# Designing a minibinder against a STAS/SEC14 domain-containing protein

The target was a STAS/SEC14 domain-containing protein from Chloroflexota.

Target sequence: MAITTNWWLKDIVIGIVMAGDFTAEDLTSAANTAYALIDSSDEPYVHVLLDNTDIGQTKARAAEMNRAAQPLMKHGRLGWLVVYGKNNVLTRFATNVVMQLVHNRFRMVNTLEEALDFLTNLHDQIPNYETWQGQQTASTVEAAESVSEPTNKQADQS

Starting binder: MEKIALKLIDEKAEELKKEYKEKYGLTDENVDIIVELAKAAVKMGASLDEALDFAEDIAEVMAENPMDGEKIKEGMKKFLAKIQKYLEEKEEKQ

Computed backbone of the complex, before any changes:
């Protein structure tokens, strides 16, 4: 389970965390999961944050990674893909080359804070990060407790 | 050595143009971009073999993503310019 894919901000921002060594099959699975998450959202665009902080190594070549990522990259409602975390210079270069060919809404930054600044300044629909952290914490508690309060989204806010 | 690898890539450029045109349907301009990217990879620490493997990976990606050729060229030119500036700044810090 080298790659995890889930909502960080429900229906708006998907987080993908790459931790440890991975294969092209791992990328395919992550891309398919992200594709399904975008399909489940009614938002005009869904953005992706990709956390490379603990990324390991792969034997997959750039062309294999491109093919694994294609379902996600070809989703019509994929917004921005923002990558952050530690990457050596050669890896950053190679990733940027491939992404220029397949998806022009792509950005690499150094930290999560920079990634969040980019996204929140880009689009009014993306609220302050403090709200995301509150929602993630509440989601974890809700999963553990089976919290009773059904949170209906209020029509006048959406 | 880096200098030797860069020279060998330049010497191979015409061969790559013939090969990649036949294999992947790429234009000479596409291959010129690929050659510059391979050379940039060498300047960033890739071996000659790694740079040539990367070149063919890029060629495969270009063939599989028949996007607007002019927009791809413009994006790659801007990206290469940024990389050249980065490499120049790194050399100055030495």
């Amino acid at each position: 389970m080298a790659i995890t894919t889930n909502w960080w901000l429900k229906d708006i921002v998907i987080g993908i965390v790459m931790a440890g060594d991975f294969t092209a099959e791992d990328l395919t699975s992550a891309a398919n999961t992200a594709y399904a998450l975008i399909d489940s959202s009614d938002e005009p665009y869904v953005h992706v944050l990709l956390d490379n902080t603990d990324i390991g190594q792969t034997k997959a070549r750039a062309a294999e990674m491109n093919r694994a990522a294609q379902p996600l990259m070809k989703h019509g409602r994929l917004g921005w893909l923002v990558v952050y975390g530690k990457n050596n210079v050669l890896t950053r270069f190679a990733t940027n080359v491939v992404m220029q060919l397949v998806h022009n809404r792509f950005r690499m930054v150094n930290t999560l804070e920079e990634a969040l600044d980019f996204l929140t300044n880009l689009h009014d629909q993306i609220p302050n990060y403090e709200t995301w952290q509150g929602q993630q914490t509440a989601s974890t508690v809700e999963a553990a407790e089976s919290v009773s309060e059904p949170t209906n989204k209020q029509a006048d806010q959406s | 050595m880096e200098k030797i690898a860069l020279k060998l890539i330049d010497e191979k450029a015409e061969e790559l143009k013939k090969e990649y045109k036949e294999k992947y349907g790429l234009t000479d301009e596409n291959v010129d971009i690929i050659v510059e990217l391979a050379k940039a990879a060498v300047k960033m620490g890739a071996s000659l073999d790694e740079a040539l493997d990367f070149a063919e990976d890029i060629a495969e990606v270009m063939a599989e993503n028949p996007m607007d050729g002019e927009k791809i060229k413009e994006g790659m030119k801007k990206f290469l310019a940024k990389i050249q500036k980065y490499l120049e700044e790194k050399e100055e810090k030495q």

All structures and binding outcomes described here were computed predictions, not laboratory measurements.

## Trial 1

The starting binder, as the first template, received alanine in place of Ile58, tyrosine in place of Glu64 and arginine in place of Asn65. Ile58 had touched target Val97, Glu64 had hydrogen-bonded to target Asn66 and formed a salt bridge with Arg67, and Asn65 had only grazed the target. The edits were predicted to impair binding severely. No reliable complex emerged, perhaps because hydrophobic packing and charge pairing were removed together.

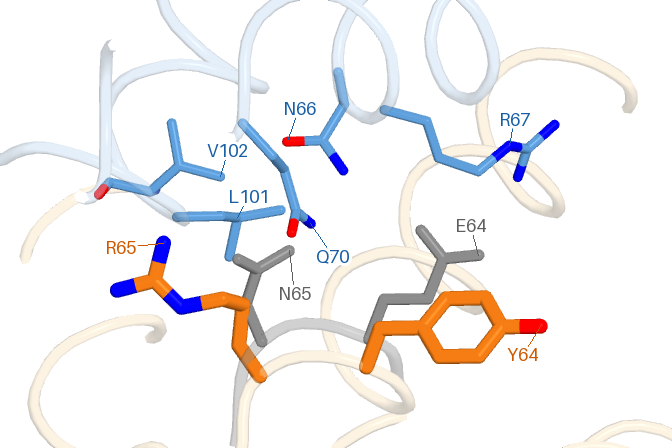
Tyr64 and Arg65 overlaid on the template's pose near target Asn66, Arg67 and Gln70, with old side chains gray, new ones orange and target residues blue. Here and below, any dashes link polar atoms that lie close in one sampled model; the description keeps to bonds found in a majority of the models.

## Trial 2

Valine went in place of Tyr86, which had brushed target Val89. Predicted binding was essentially unchanged, and the template was kept. Val86 made no lasting contact, suggesting a peripheral position.

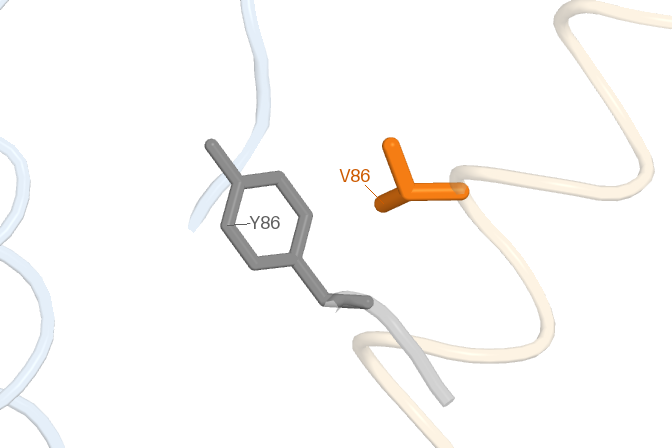
Valine in place of Tyr86, with no target residue near enough to draw.

## Trial 3

Phenylalanine in place of Met67, a loop residue skimming target Leu101, accompanied leucine in place of Gly75, which had no stable contact. The variant was inferior by the score. Its placement was uncertain, leaving the cause unresolved.

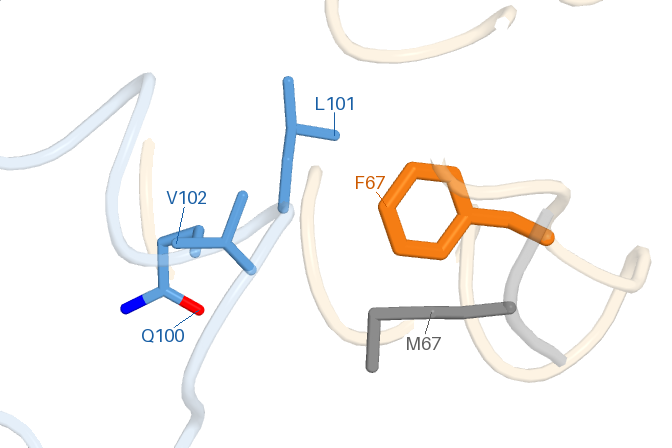
Phenylalanine in place of Met67, overlaid on the template's pose near target Gln100, Leu101 and Val102.

## Trial 4

The edits were serine in place of Ala46, which lay against target Leu90, and isoleucine in place of Phe54, which reached from helix 3 to target Phe93, Ala94 and Val97. Together they were predicted to impair binding greatly. No dependable pose remained; a polar serine or the missing ring may have suited this hydrophobic patch poorly.

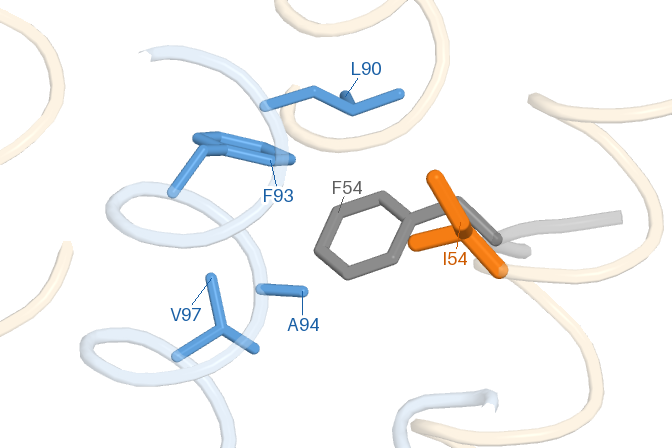
Isoleucine in place of Phe54, near target Phe93, Ala94 and Val97.

## Trial 5

Isoleucine went in place of Met44 and methionine in place of Ile83. Both original residues touched target Phe93, and Met44 also met Val89. The variant was comparable by the score and was not adopted. Those contacts persisted and Ile44 added target Leu90, so these hydrophobic exchanges appeared merely tolerated.

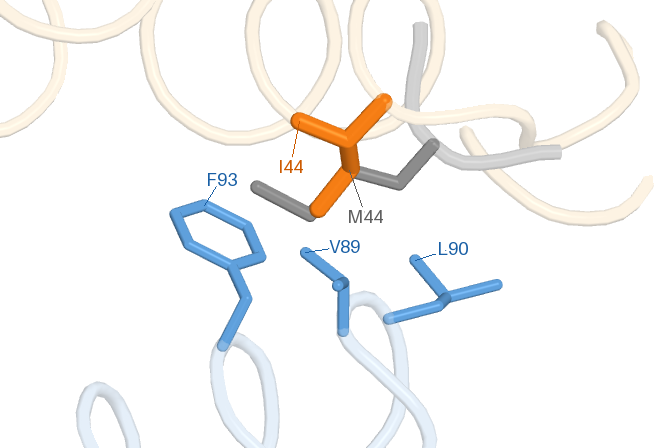
Isoleucine in place of Met44, near target Val89, Leu90 and Phe93.

## Trial 6

Helix 2 received leucine in place of Ala40 and tyrosine in place of Ala41, where both alanines rested on target Phe93. The pair was predicted to improve binding and entered the template. Both residues retained that contact, and Tyr41 also reached target Leu90. Larger side chains probably buried the target's ring more fully, although neither edit was tested alone.

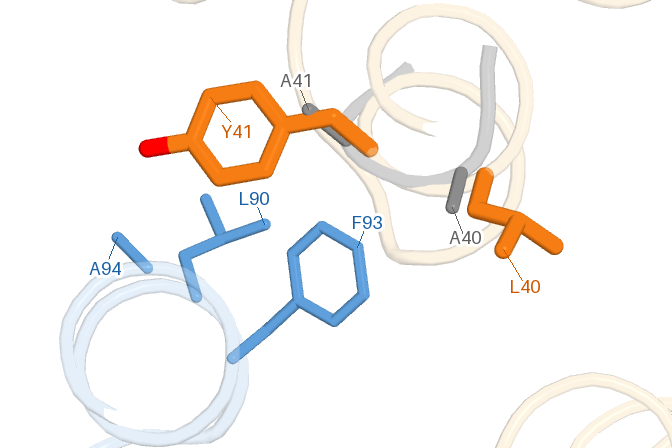
Leucine and tyrosine in place of Ala40 and Ala41, near target Leu90 and Phe93.

## Trial 7

Tyrosine was put in place of Phe79, a helix 4 residue contacting target Phe93, Asn96, Val97 and Gln100. By the score, the result was inferior. Tyr79 lost Gln100, and binder Leu37 lost target Phe93, suggesting that accommodating the hydroxyl shifted nearby packing.

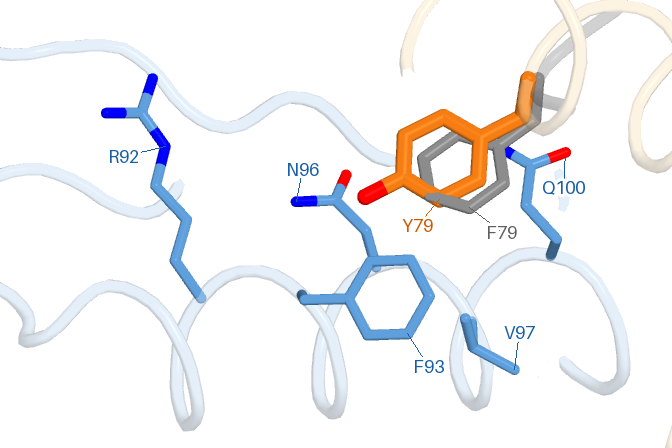
Tyrosine in place of Phe79, near target Phe93, Asn96, Val97 and Gln100.

## Trial 8

Aspartate went in place of Asn65, a loop residue in glancing contact with target Asn66, Gln70, Leu101 and Val102. This edit was predicted to impair binding sharply. Asp65 gained a hydrogen bond to target Gln70, a salt bridge with Lys74 and packing against Val102, but binder Glu60 lost its salt bridge with target Arg67. That loss, or the cost of stripping water from a charge near hydrophobic residues, may have outweighed the gains.

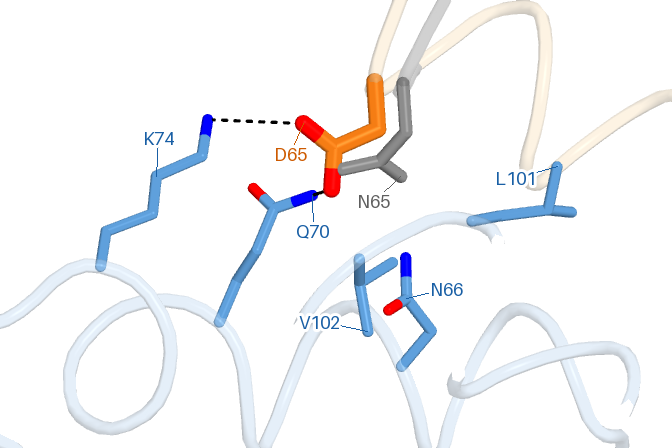
Aspartate in place of Asn65, near target Gln70, Lys74 and Val102.

## Trial 9

Threonine in place of Ala5, which lacked a steady contact, was paired with alanine in place of Phe54, which covered target Phe93, Ala94 and Val97. The variant proved far inferior by the score. It could not be placed reliably, and, as in trial 4, removal of the ring was a plausible cause.

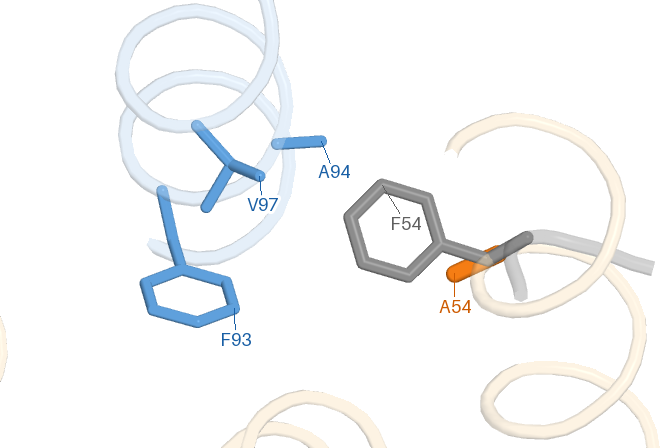
Alanine in place of Phe54, near target Phe93, Ala94 and Val97.

## Trial 10

This trial combined isoleucine in place of Val61, tyrosine in place of Phe79 and valine in place of Ile83. Val61 had touched target Ala63, Asn66 and Leu101, Phe79 had spanned target Phe93 to Gln100, and Ile83 had met Phe93. The combination was superior by the score and became the template. Ile61 added target Ala62 and Val98, Val83 kept Phe93, and Tyr79 now retained Gln100. Since tyrosine alone had been unfavorable, the other edits probably compensated for it or helped it fit.

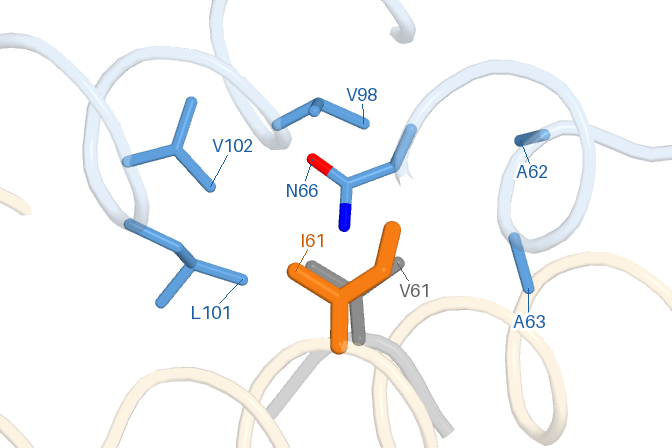
Isoleucine in place of Val61, near target Ala62, Val98 and Leu101.

## Trial 11

Alanine went in place of Tyr41, isoleucine in place of Ala46 and phenylalanine in place of Tyr79. Tyr41 had covered target Leu90 and Phe93, Ala46 had grazed Leu90, and Tyr79 had spanned target Phe93 to Gln100. The edits were predicted to impair binding severely. Ile46 packed against Leu90 and Phe79 kept the tyrosine's partners, but Ala41 scarcely reached Phe93, implicating lost bulk at position 41.

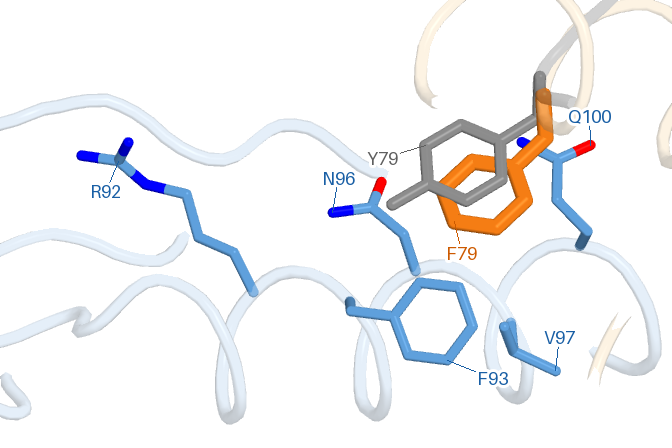
Phenylalanine in place of Tyr79, near target Phe93, Asn96, Val97 and Gln100.

## Trial 12

The template received isoleucine in place of Phe54, valine in place of Ile61 and phenylalanine in place of Tyr79. Between them, the old residues covered target Phe93, Val97, Val98 and their neighbors. By the score, the variant was greatly inferior. Ile54 only brushed the target, Val61 lost target Ala62, Ala63 and Val98, and Phe79 lost Gln100. Binder Ala46 gained target Leu90, apparently too little to offset thinner central packing.

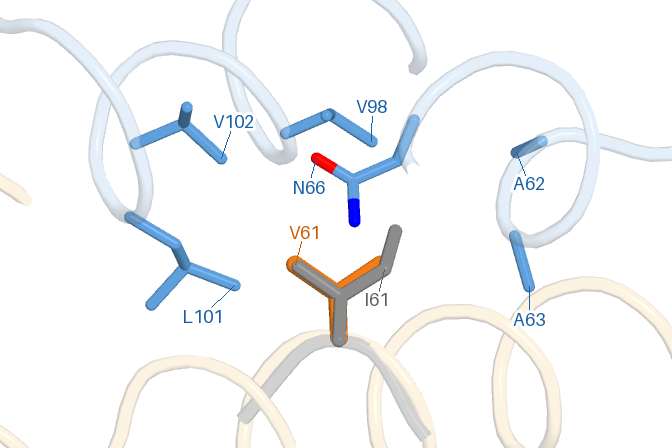
Valine in place of Ile61, near target Ala62, Ala63, Val98 and Leu101.

## Trial 13

Leucine was put in place of Met44, which contacted target Val89 and Phe93. The edit was predicted to improve binding and was carried forward. Leu44 touched only Phe93, so the contacts did not explain the gain; its shape may have fitted better than that of methionine or isoleucine.

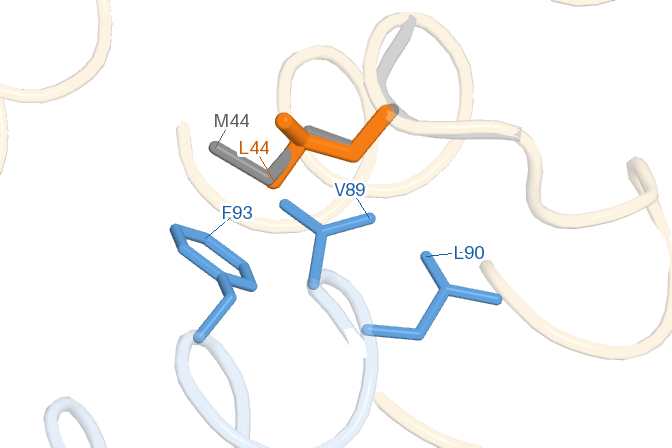
Leucine in place of Met44, near target Val89, Leu90 and Phe93.

## Trial 14

Histidine went in place of Tyr41, which lay against target Leu90 and Phe93. Predicted binding stayed about level, and the template kept tyrosine. His41 held only Phe93, and binder Asp53 stopped packing against target Arg61. A ring against Phe93 thus seemed sufficient at position 41.

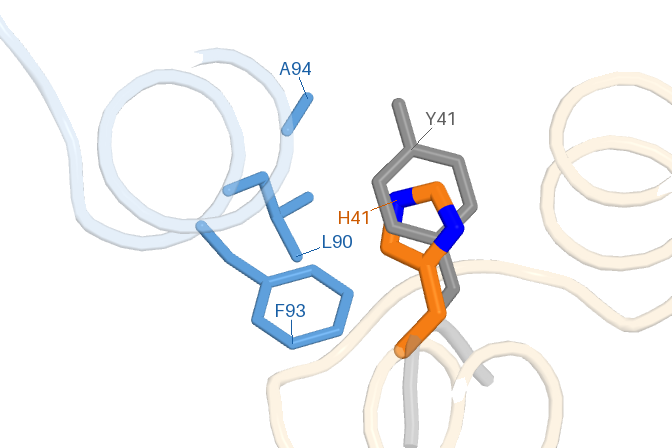
Histidine in place of Tyr41, near target Leu90 and Phe93.

## Trial 15

The edits were methionine in place of Tyr41, arginine in place of Gly45 and isoleucine in place of Met76. Tyr41 had touched target Leu90 and Phe93, Gly45 had skimmed Leu90, and Met76 had met target Val97, Gln100 and Leu101. This variant was inferior by the score. Met41 kept both partners, Arg45 found none, and Ile76 lost Val97. Elsewhere some contacts formed, but binder Phe54 lost target Phe93 and binder Asn65 lost target Val102, suggesting an unfavorable rearrangement.

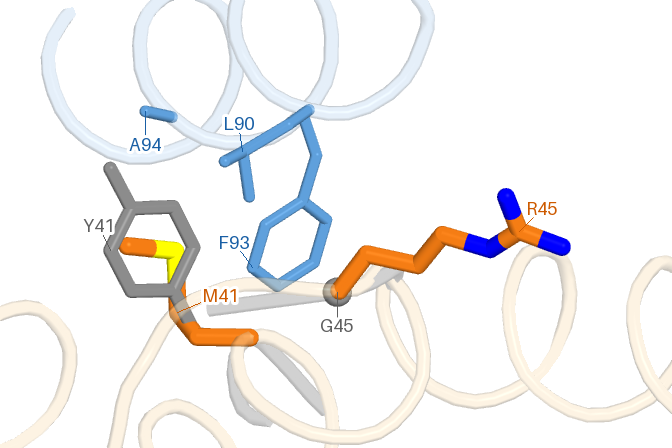
Methionine and arginine in place of Tyr41 and Gly45, near target Leu90 and Phe93.

## Trial 16

Glutamate in place of Ile58 accompanied arginine in place of Tyr79. Both old residues touched target Val97, and Tyr79 also met Phe93, Asn96 and Gln100. The pair was predicted to impair binding drastically. No credible complex resulted, probably because charged groups are costly to bury against a largely hydrophobic surface.

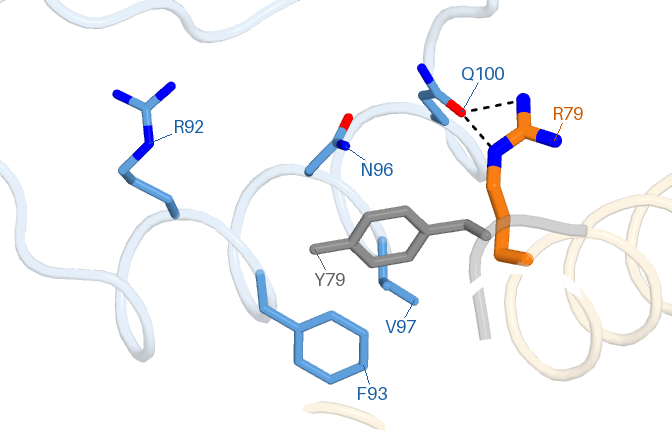
Arginine in place of Tyr79, near target Arg92, Phe93 and Val97.

## Trial 17

Histidine went in place of Tyr41, asparagine in place of Met67 and tryptophan in place of Tyr79. Both tyrosines had flanked target Phe93, while Met67 now rested on target Leu101. The outcome was far inferior by the score. His41 kept only Phe93, Asn67 had no stable partner, Trp79 lost target Gln100, and binder Asn65 lost target Val102. Because histidine alone was tolerated, the polar loop residue or the bulkier ring was the likelier cause.

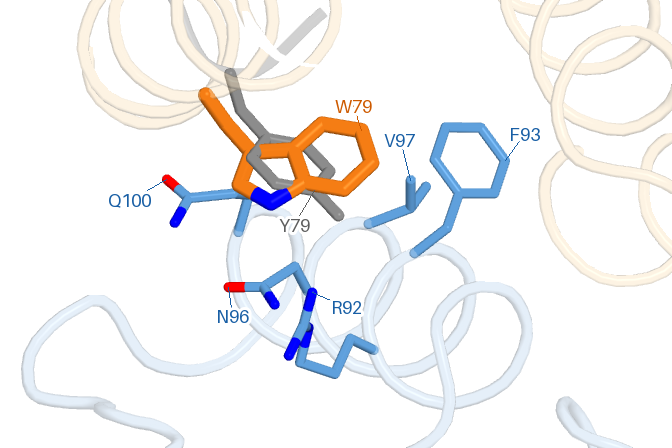
Tryptophan in place of Tyr79, near target Phe93, Asn96, Val97 and Gln100.

## Trial 18

Phenylalanine in place of Ile61 was combined with isoleucine in place of Met76. Ile61 had contacted target Ala63, Asn66, Val98 and Leu101, and Met76 had met target Val97, Gln100 and Leu101. These edits were predicted to impair binding greatly. Ile76 kept those partners, but Phe61 traded Ala63 and Asn66 for target Gln70 and Val102. Binder Asp53, Asp57 and Glu60 each lost a contact with target Arg61 or Ala63, suggesting that the ring displaced helix 3.

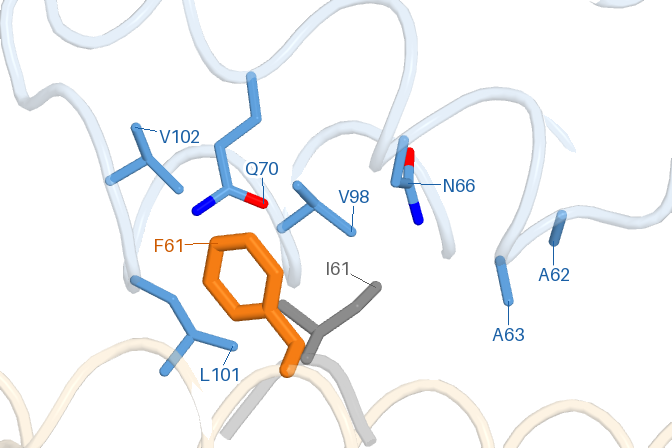
Phenylalanine in place of Ile61, near target Gln70, Val98, Leu101 and Val102.

## What the predictions favored

The best design came from trial 13 and carried the new residues Leu40, Tyr41, Leu44, Ile61, Tyr79 and Val83. It was far superior to the start by the score, with a confidently predicted interface.

Final binder: MEKIALKLIDEKAEELKKEYKEKYGLTDENVDIIVELAKLYVKLGASLDEALDFAEDIAEIMAENPMDGEKIKEGMKKYLAKVQKYLEEKEEKQ

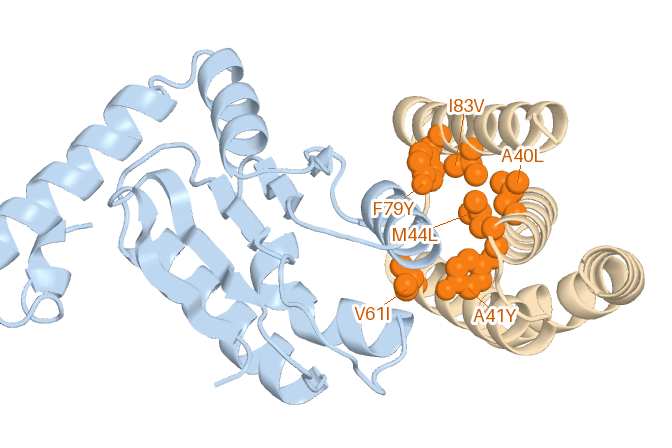
The final complex, with the target pale blue, the binder pale orange and side chains differing from the start as orange spheres.

The predictions favored enclosing target Phe93 and Val97 in hydrophobic side chains: leucines at binder positions 37, 40 and 44, rings at 41 and 54, and isoleucine at 58. Tyrosine at 79 was favored only alongside Ile61 and Val83. Binder Ile61 and methionines 62, 67 and 76 covered target Leu101. Acidic residues on helix 3 supplied the salt bridges, Asp57 with target Arg61, and Glu60 and Glu64 with target Arg67.

The predictions disfavored aspartate at binder position 65. They also disfavored variants that removed the ring at 54, shrank 41 to alanine, placed charges at 58 and 79, made 67 polar, or put phenylalanine at 61 or tryptophan at 79, although these cautions all rested on combined edits.